The target is a peptidase inhibitor from Streptomyces.

Target sequence: MRFTRIAVVASTLALAGGGMVATAGSAQAAKSDCPKTYLCSWAVPSFVGTPGKVAGNNSNLRQYTKFANSRSMYNNGTSCSVRVWSGTYQTGSSVVFKIGYQLSETKNSVLKNGAGSNRWC

Starting minibinder sequence: QSASSLLSPGVENYPPRARRYLERNVGRIPRMSAAELRRFITTFLRLSLEDDYNARVARAIRNMSDAKLREYAEMLL

Computed backbone of the complex, before any changes:
């Protein structure tokens, strides 16, 4: 009986990790290519493959295909949030990524047409 | 656009060959077996990721459960 309840909880955890966690090694490896203090972006959902990556503040992320066509994004910053705008030079709509925040899909967000600029803190 | 009601705004930004491949297959995705989904996702990701396709991506696809294959294929739409 207790093992059955624990198994149900484990099934719930598996469902909660339904994105790329079901292939924990591979999902973890994809995000692990994002260096600490970097903002990283992928052109497919769920952090698959080698990310584009930027440090510091950037006025024109659209020069980088993986940011212009972002489908997933990860803040691996260590100090503060990063704000990401849809437009270049901090124009358009924006969203704040807190430290460690993982956006597995951009299509339902203000970044549905990609990312144009970012500023930390 | 033939299966446009099944596709999200993000599909327009895939590389042209990956987008065409996805568009050709979108109507079949509901009927694909797990083996077919694995081949579909593999081909799509090779076309979309190009030089960023690597052994870790291949291993990720190989290790997806049947449910995850369907879930990920639907996310691509």
């Amino acid at each position: 009986m207790r093992f059955t309840r624990i198994a149900v909880v484990a099934s719930t955890l598996a469902l909660a990790g339904g994105g790329m966690v079901a292939t924990a090694g591979s999902a973890q490896a994809a995000k692990s290519d994002c260096p600490k203090t970097y903002l990283c972006s992928w052109a497919v959902p769920s952090f698959v493959g080698t990310p584009g990556k930027v440090a510091g503040n950037n006025s024109n992320l659209r020069q980088y295909t993986k940011f212009a066509n972002s489908r997933s994004m990860y803040n691996n910053g260590t100090s503060c949030s990063v704000r990401v705008w849809s437009g270049t030079y901090q124009t358009g709509s924006s969203v704040v990524f807190k430290i460690g925040y993982q956006l597995s899909e951009t299509k339902n967000s203000v970044l549905k047409n990609g990312a144009g600029s970012n500023r930390w803190c | 656009q033939s299966a446009s009601s099944l596709l999200s705004p993000g599909v327009e930004n895939y590389p042209p060959r990956a987008r065409r491949y996805l568009e050709r297959n979108v109507g079949r995705i509901p009927r694909m077996s797990a083996a077919e989904l694995r081949r579909f996702i593999t081909t799509f990701l090779r076309l979309s990721l190009e030089d960023d396709y690597n052994a870790r991506v291949a291993r990720a696809i190989r290790n997806m459960s049947d449910a995850k294959l369907r879930e990920y294929a639907e996310m691509l739409l």

All structures here are computed, and every binding outcome is inferred from them rather than measured.

The first mutant carries R56D. In helix 4 of the binder, R56 forms a salt bridge with target D33, rests against target A29 and hydrogen-bonds to its backbone. The swap is predicted to hurt binding severely, so the starting design remains the parent, the best design so far and the base for the next mutant. D56 only grazes target S26. Aspartate is probably too short to replace arginine, and its charge would repel D33.

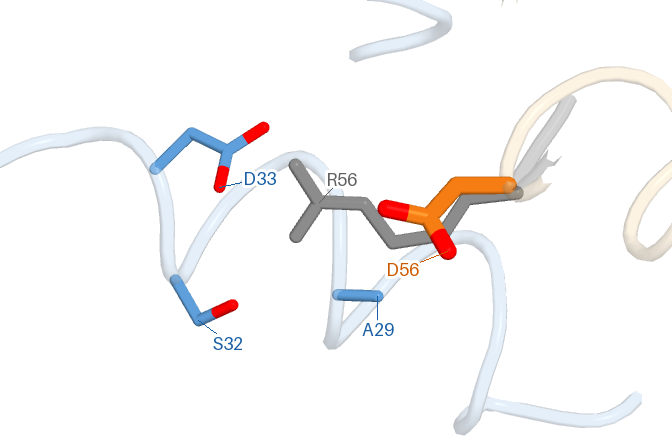
R56D with target A29, S32 and D33, showing the old side chain in gray, the new one in orange and target residues in blue. Only one of the repeated predictions is pictured each time, with dashes for its possible hydrogen bonds; the discussion ignores those that don't recur across predictions.

D52A changes a binder loop residue that lies against target T50 and pairs with target K66. The substitution greatly reduces predicted affinity, and the parent is unchanged. The mutant cannot be placed reliably on the target. Alanine has no charge to offer K66, so loss of the salt bridge is a likely cause.

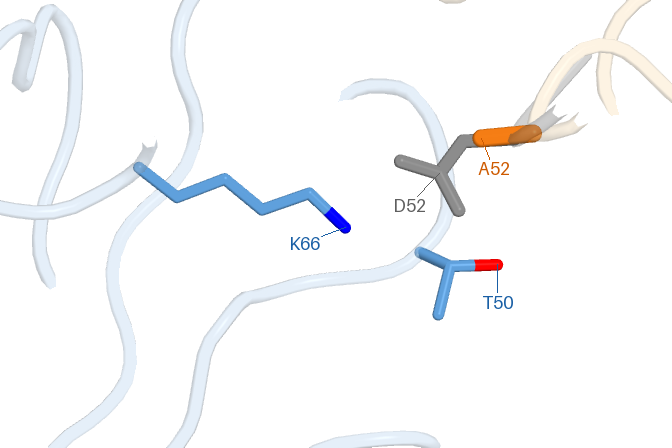
D52A overlaid on the parent's pose, with target T50 and K66.

L45R replaces a leucine in binder helix 3 that sits against target V44. What it produces is much weaker predicted binding, and L45 stays. No dependable bound arrangement emerges, probably because a long, charged side chain is a poor partner for a nonpolar valine.

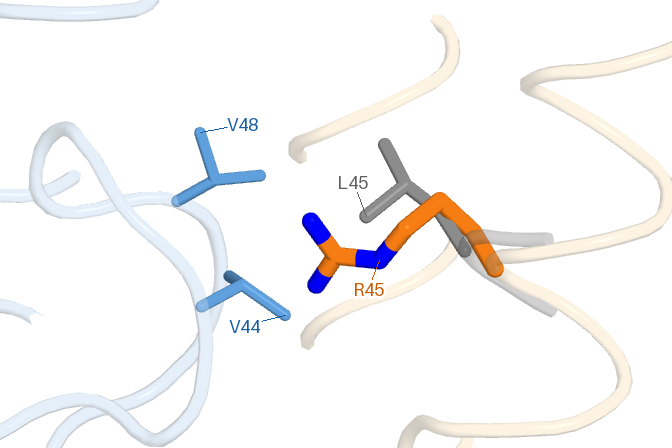
L45R overlaid on the parent's pose, with target V44 and V48.

A60L enlarges a residue in binder helix 4 that only brushes target T23 and S26. With this swap, the target is expected to find the binder a tighter partner, and the mutant becomes the parent. L60 reaches target V48, which binder V57 and Y72 also touch. The longer side chain likely extends the nonpolar cover over that valine.

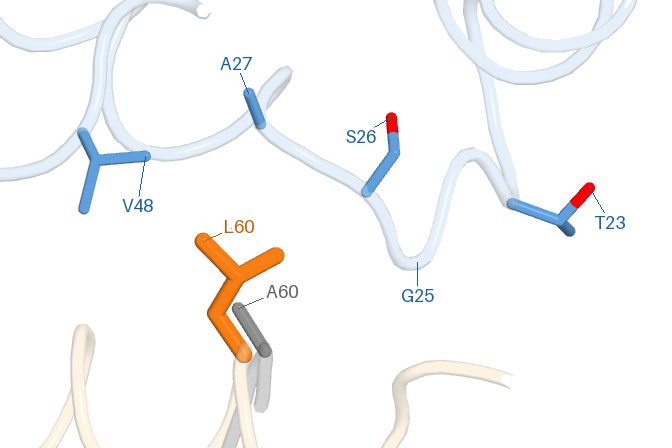
A60L with target T23, G25, S26, A27 and V48.

L49K alters the other helix 3 leucine in contact with target V44. The modelled interface is far less stable than the parent's, and the swap is dropped. The mutant's position on the target is uncertain. As with L45R, burying a charge beside V44 is the probable cost.

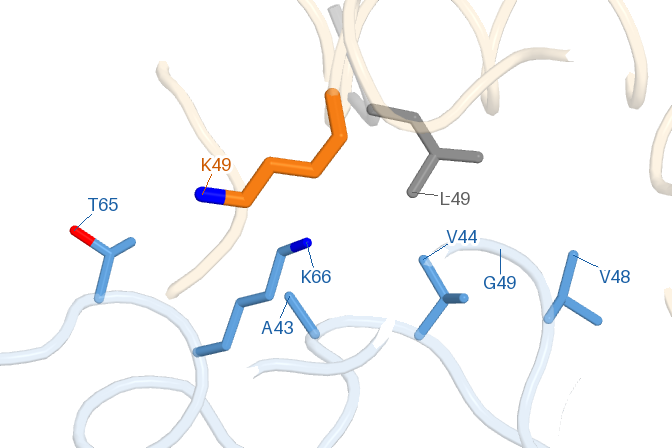
L49K with target A43, V44, V48, G49, T65 and K66.

The next mutant combines D52Y and Y72F. Binder D52 contacts target T50 and K66, while Y72, in binder helix 5, hydrogen-bonds to the backbone of target P45 and lies across P45, S46 and V48. The model estimates that the pair sharply diminishes binding, and neither swap is kept. There is no trustworthy pose to inspect. One swap removes a charge and the other a hydroxyl, and this mutant cannot separate their effects.

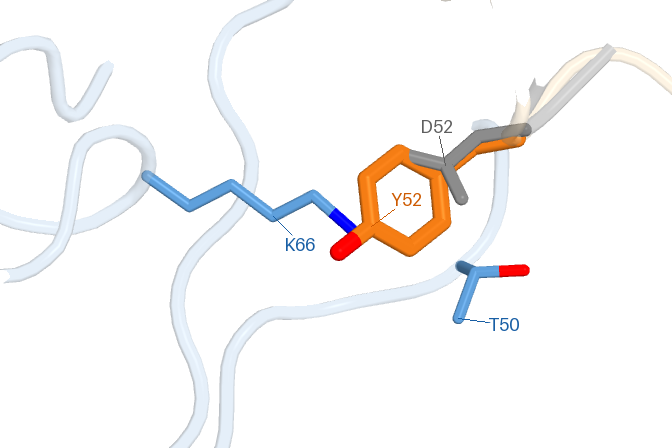
D52Y overlaid on the parent's pose, with target T50 and K66.

Y14E replaces a binder loop tyrosine that hydrogen-bonds to target R71. When evaluated, it hurts predicted binding badly, so Y14 stays. The model finds no convincing way to seat the mutant. Glutamate might seem a natural partner for arginine, but it may lack the reach and the ring surface that tyrosine supplies here.

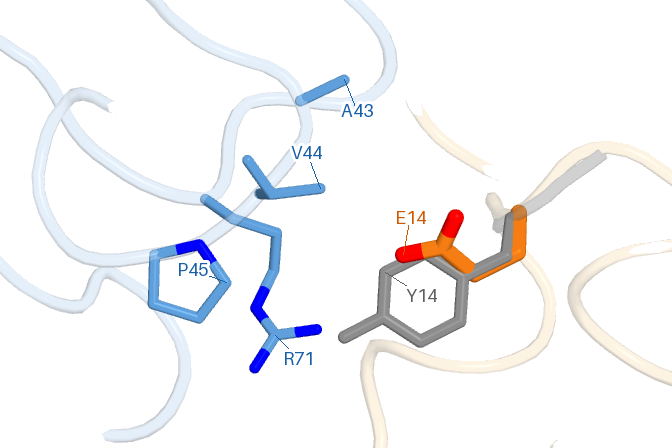
Y14E overlaid on the parent's pose, with target A43, V44, P45 and R71.

Y72F now comes alone, at the binder tyrosine that bonds to the target P45 backbone and touches P45, S46 and V48. The substitution strongly reduces computed affinity and is not carried forward. F72 keeps only the contact with V48. The hydroxyl probably both supplies a hydrogen bond and holds the ring against this target loop. Its loss could by itself explain the earlier result with D52Y.

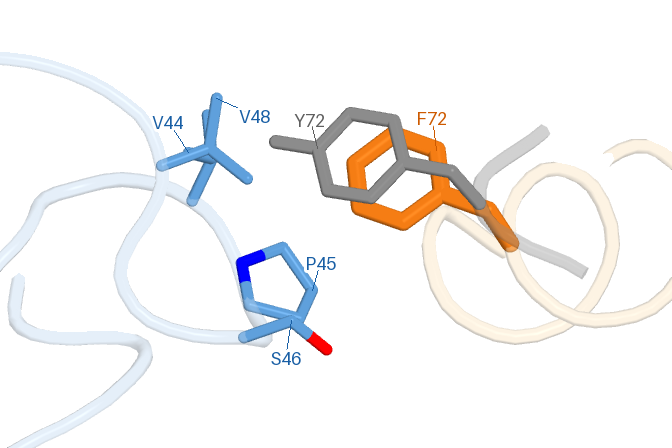
Y72F with target V44, P45, S46 and V48.

E71T changes a residue in binder helix 5 that has no consistent contact with the target. It produces weaker predicted binding, and the parent keeps E71. T71 makes no lasting contact either, so the contacts do not explain the result. One possibility is that threonine, which branches close to the backbone, suits the helix less well.

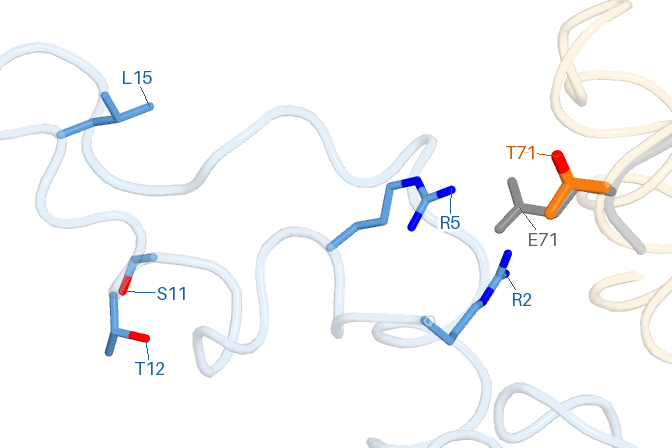
E71T with target R2, R5, S11, T12 and L15.

V57F puts an aromatic ring in binder helix 4, where valine meets target V48. If it is built in, the target is predicted to find the binder a much looser partner, so V57 stays. The mutant has no well-defined binding position. Both side chains are nonpolar, which suggests that the ring is too large for the space.

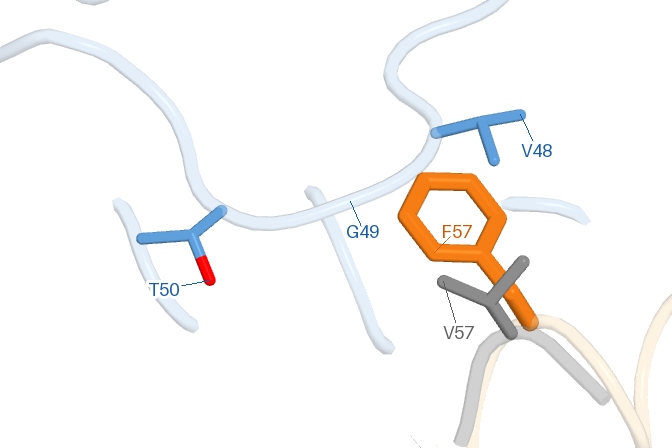
V57F overlaid on the parent's pose, with target V48, G49 and T50.

Y14E and D52E together change the binder loop residues that engage target R71 and target T50 and K66, respectively. The computed interface is much less stable, and both swaps are discarded. The bound arrangement is unresolved. Y14E alone already causes a large predicted loss, so this mutant does not show whether position 52 accepts the longer acid.

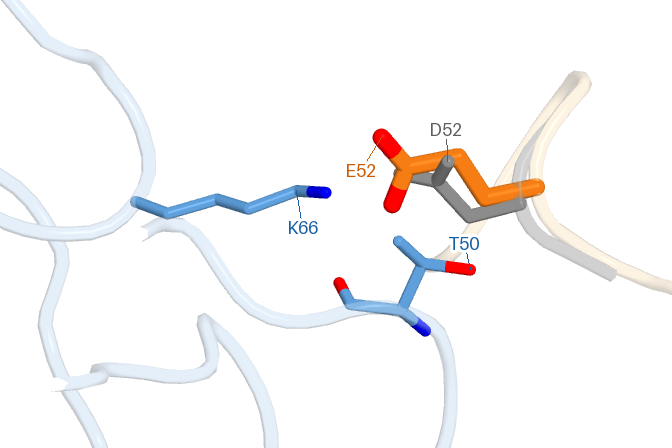
D52E overlaid on the parent's pose, with target T50 and K66.

Y14A is paired with K68E. Binder Y14 hydrogen-bonds to target R71, while K68, in binder helix 5, has no persistent target contact in the parent. The model estimates greatly diminished binding, and the parent stands. No reliable complex is obtained. Losing the tyrosine is the likelier cause, in line with Y14E, although the charge reversal at position 68 may contribute.

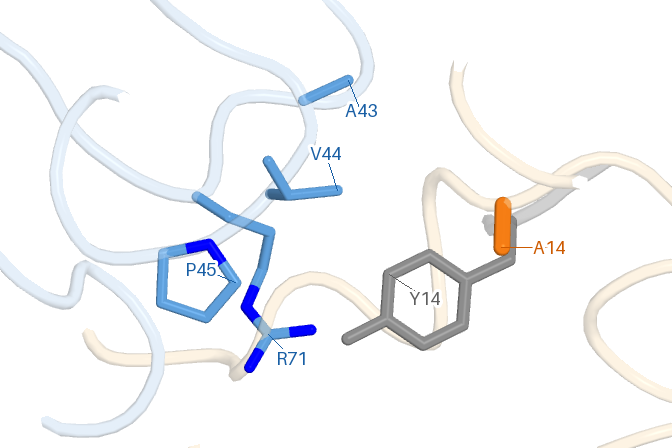
Y14A overlaid on the parent's pose, with target A43, V44, P45 and R71.

Y72L puts leucine in place of the binder tyrosine that spans target P45, S46 and V48. The swap hurts modelled binding severely and is set aside. The mutant's placement is too uncertain to read contacts from. Like phenylalanine, leucine cannot offer a side-chain hydrogen bond to the P45 backbone, so nonpolar bulk alone appears insufficient here.

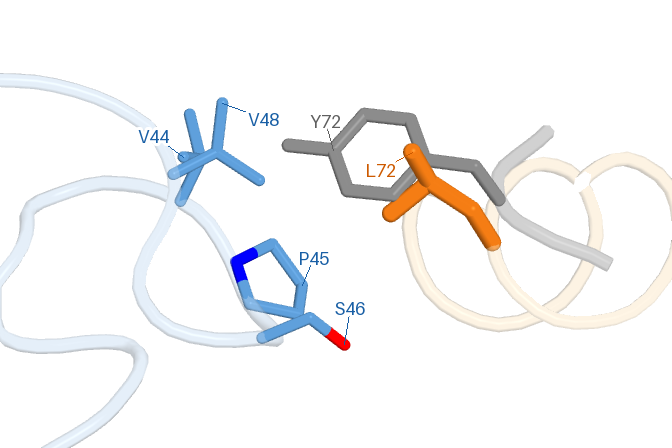
Y72L with target V44, P45, S46 and V48.

L45I exchanges a helix 3 leucine that touches target V44 for its isomer. The substitution reduces predicted affinity by a wide margin, and L45 is retained. I45 still touches V44, but binder L49 no longer does. Moving the branch nearer the backbone may shift how the helix sits. Together with L45R, this suggests that position 45 depends on shape as well as nonpolar character.

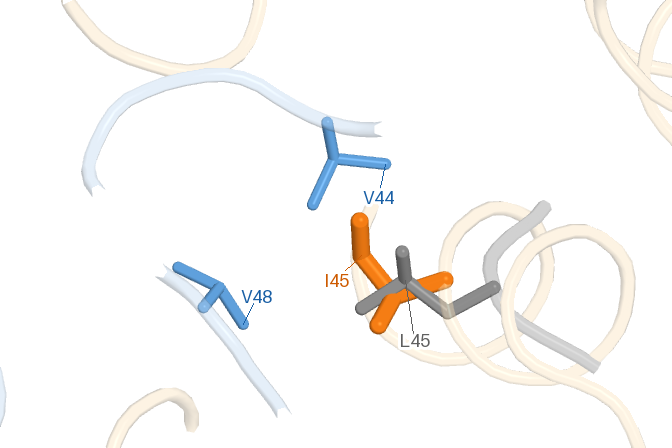
L45I with target V44 and V48.

N13R and L60R come together. N13, in binder helix 1, touches target N69 and hydrogen-bonds to it through the binder backbone, while binder L60 rests on target V48. The pair produces tighter predicted binding, and this mutant becomes the parent. R13 keeps both interactions with N69 and adds packing and a hydrogen bond with target N113, despite lying near the like charge of target R62. R60 still touches V48, also meets target S26 and A27, and hydrogen-bonds to the backbone of target S46 and F47. Elsewhere, binder S8 gains a contact with target K107. The stem of R60 may stand in for leucine while its tip adds polar bonds, but neither swap can be credited alone.

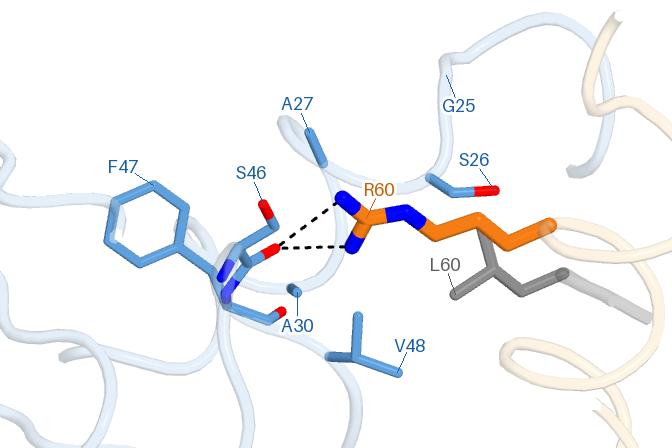
L60R with target G25, S26, A27, A30, S46, F47 and V48.

G10A adds a methyl group in binder helix 1, where glycine makes only glancing contact with target R71 and K112. With it, the target is expected to find the binder a tighter partner, and the swap is kept. A10 settles against target R71 and K107, while binder S8 loses its contact with K107 and binder R60 its contact with target A27. The methyl probably fills a small gap, and alanine may also steady the helix.

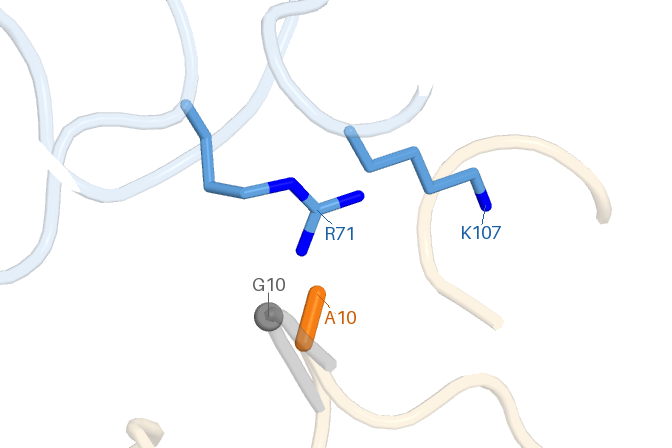
G10A with target R71 and K107.

This mutant is the best design overall, differing from the start by G10A, N13R and A60R. It is predicted to bind far better than the starting design, and its interface is modelled with confidence.

Final sequence: QSASSLLSPAVERYPPRARRYLERNVGRIPRMSAAELRRFITTFLRLSLEDDYNARVARRIRNMSDAKLREYAEMLL

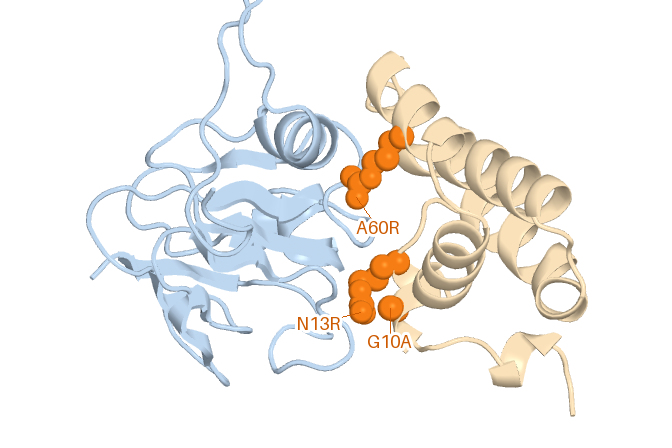
The whole final complex, with the target in pale blue, the binder in pale orange and side chains that differ from the start as orange spheres.

The predictions favor a closely fitted nonpolar surface over the target loop from V44 to V48. Binder L45 and L49 cover V44, L49 and V57 meet V48, and M75 and L76, which are untested, rest on P45. Position 72 favors tyrosine, whose ring lies along this loop while its hydroxyl bonds to the backbone.

Around that core, the predictions favor specific polar partners: tyrosine at binder position 14 for target R71, aspartate at 52 for target K66, and arginine at 56 for target D33. Predicted gains come from alanine at 10, from a side chain at 60 long enough to reach V48, and from arginines introduced jointly at 13 and 60. In the final design, these arginines bond to the target backbone at K112 and at S46 and F47, respectively.

The predictions argue against positive charges at binder positions 45 and 49, an aromatic ring at 57, removal of either salt bridge, and shorter side chains at 14. Even conservative swaps such as L45I and Y72F carry large predicted costs, and E71T suggests that a position without steady target contact is not necessarily free to change.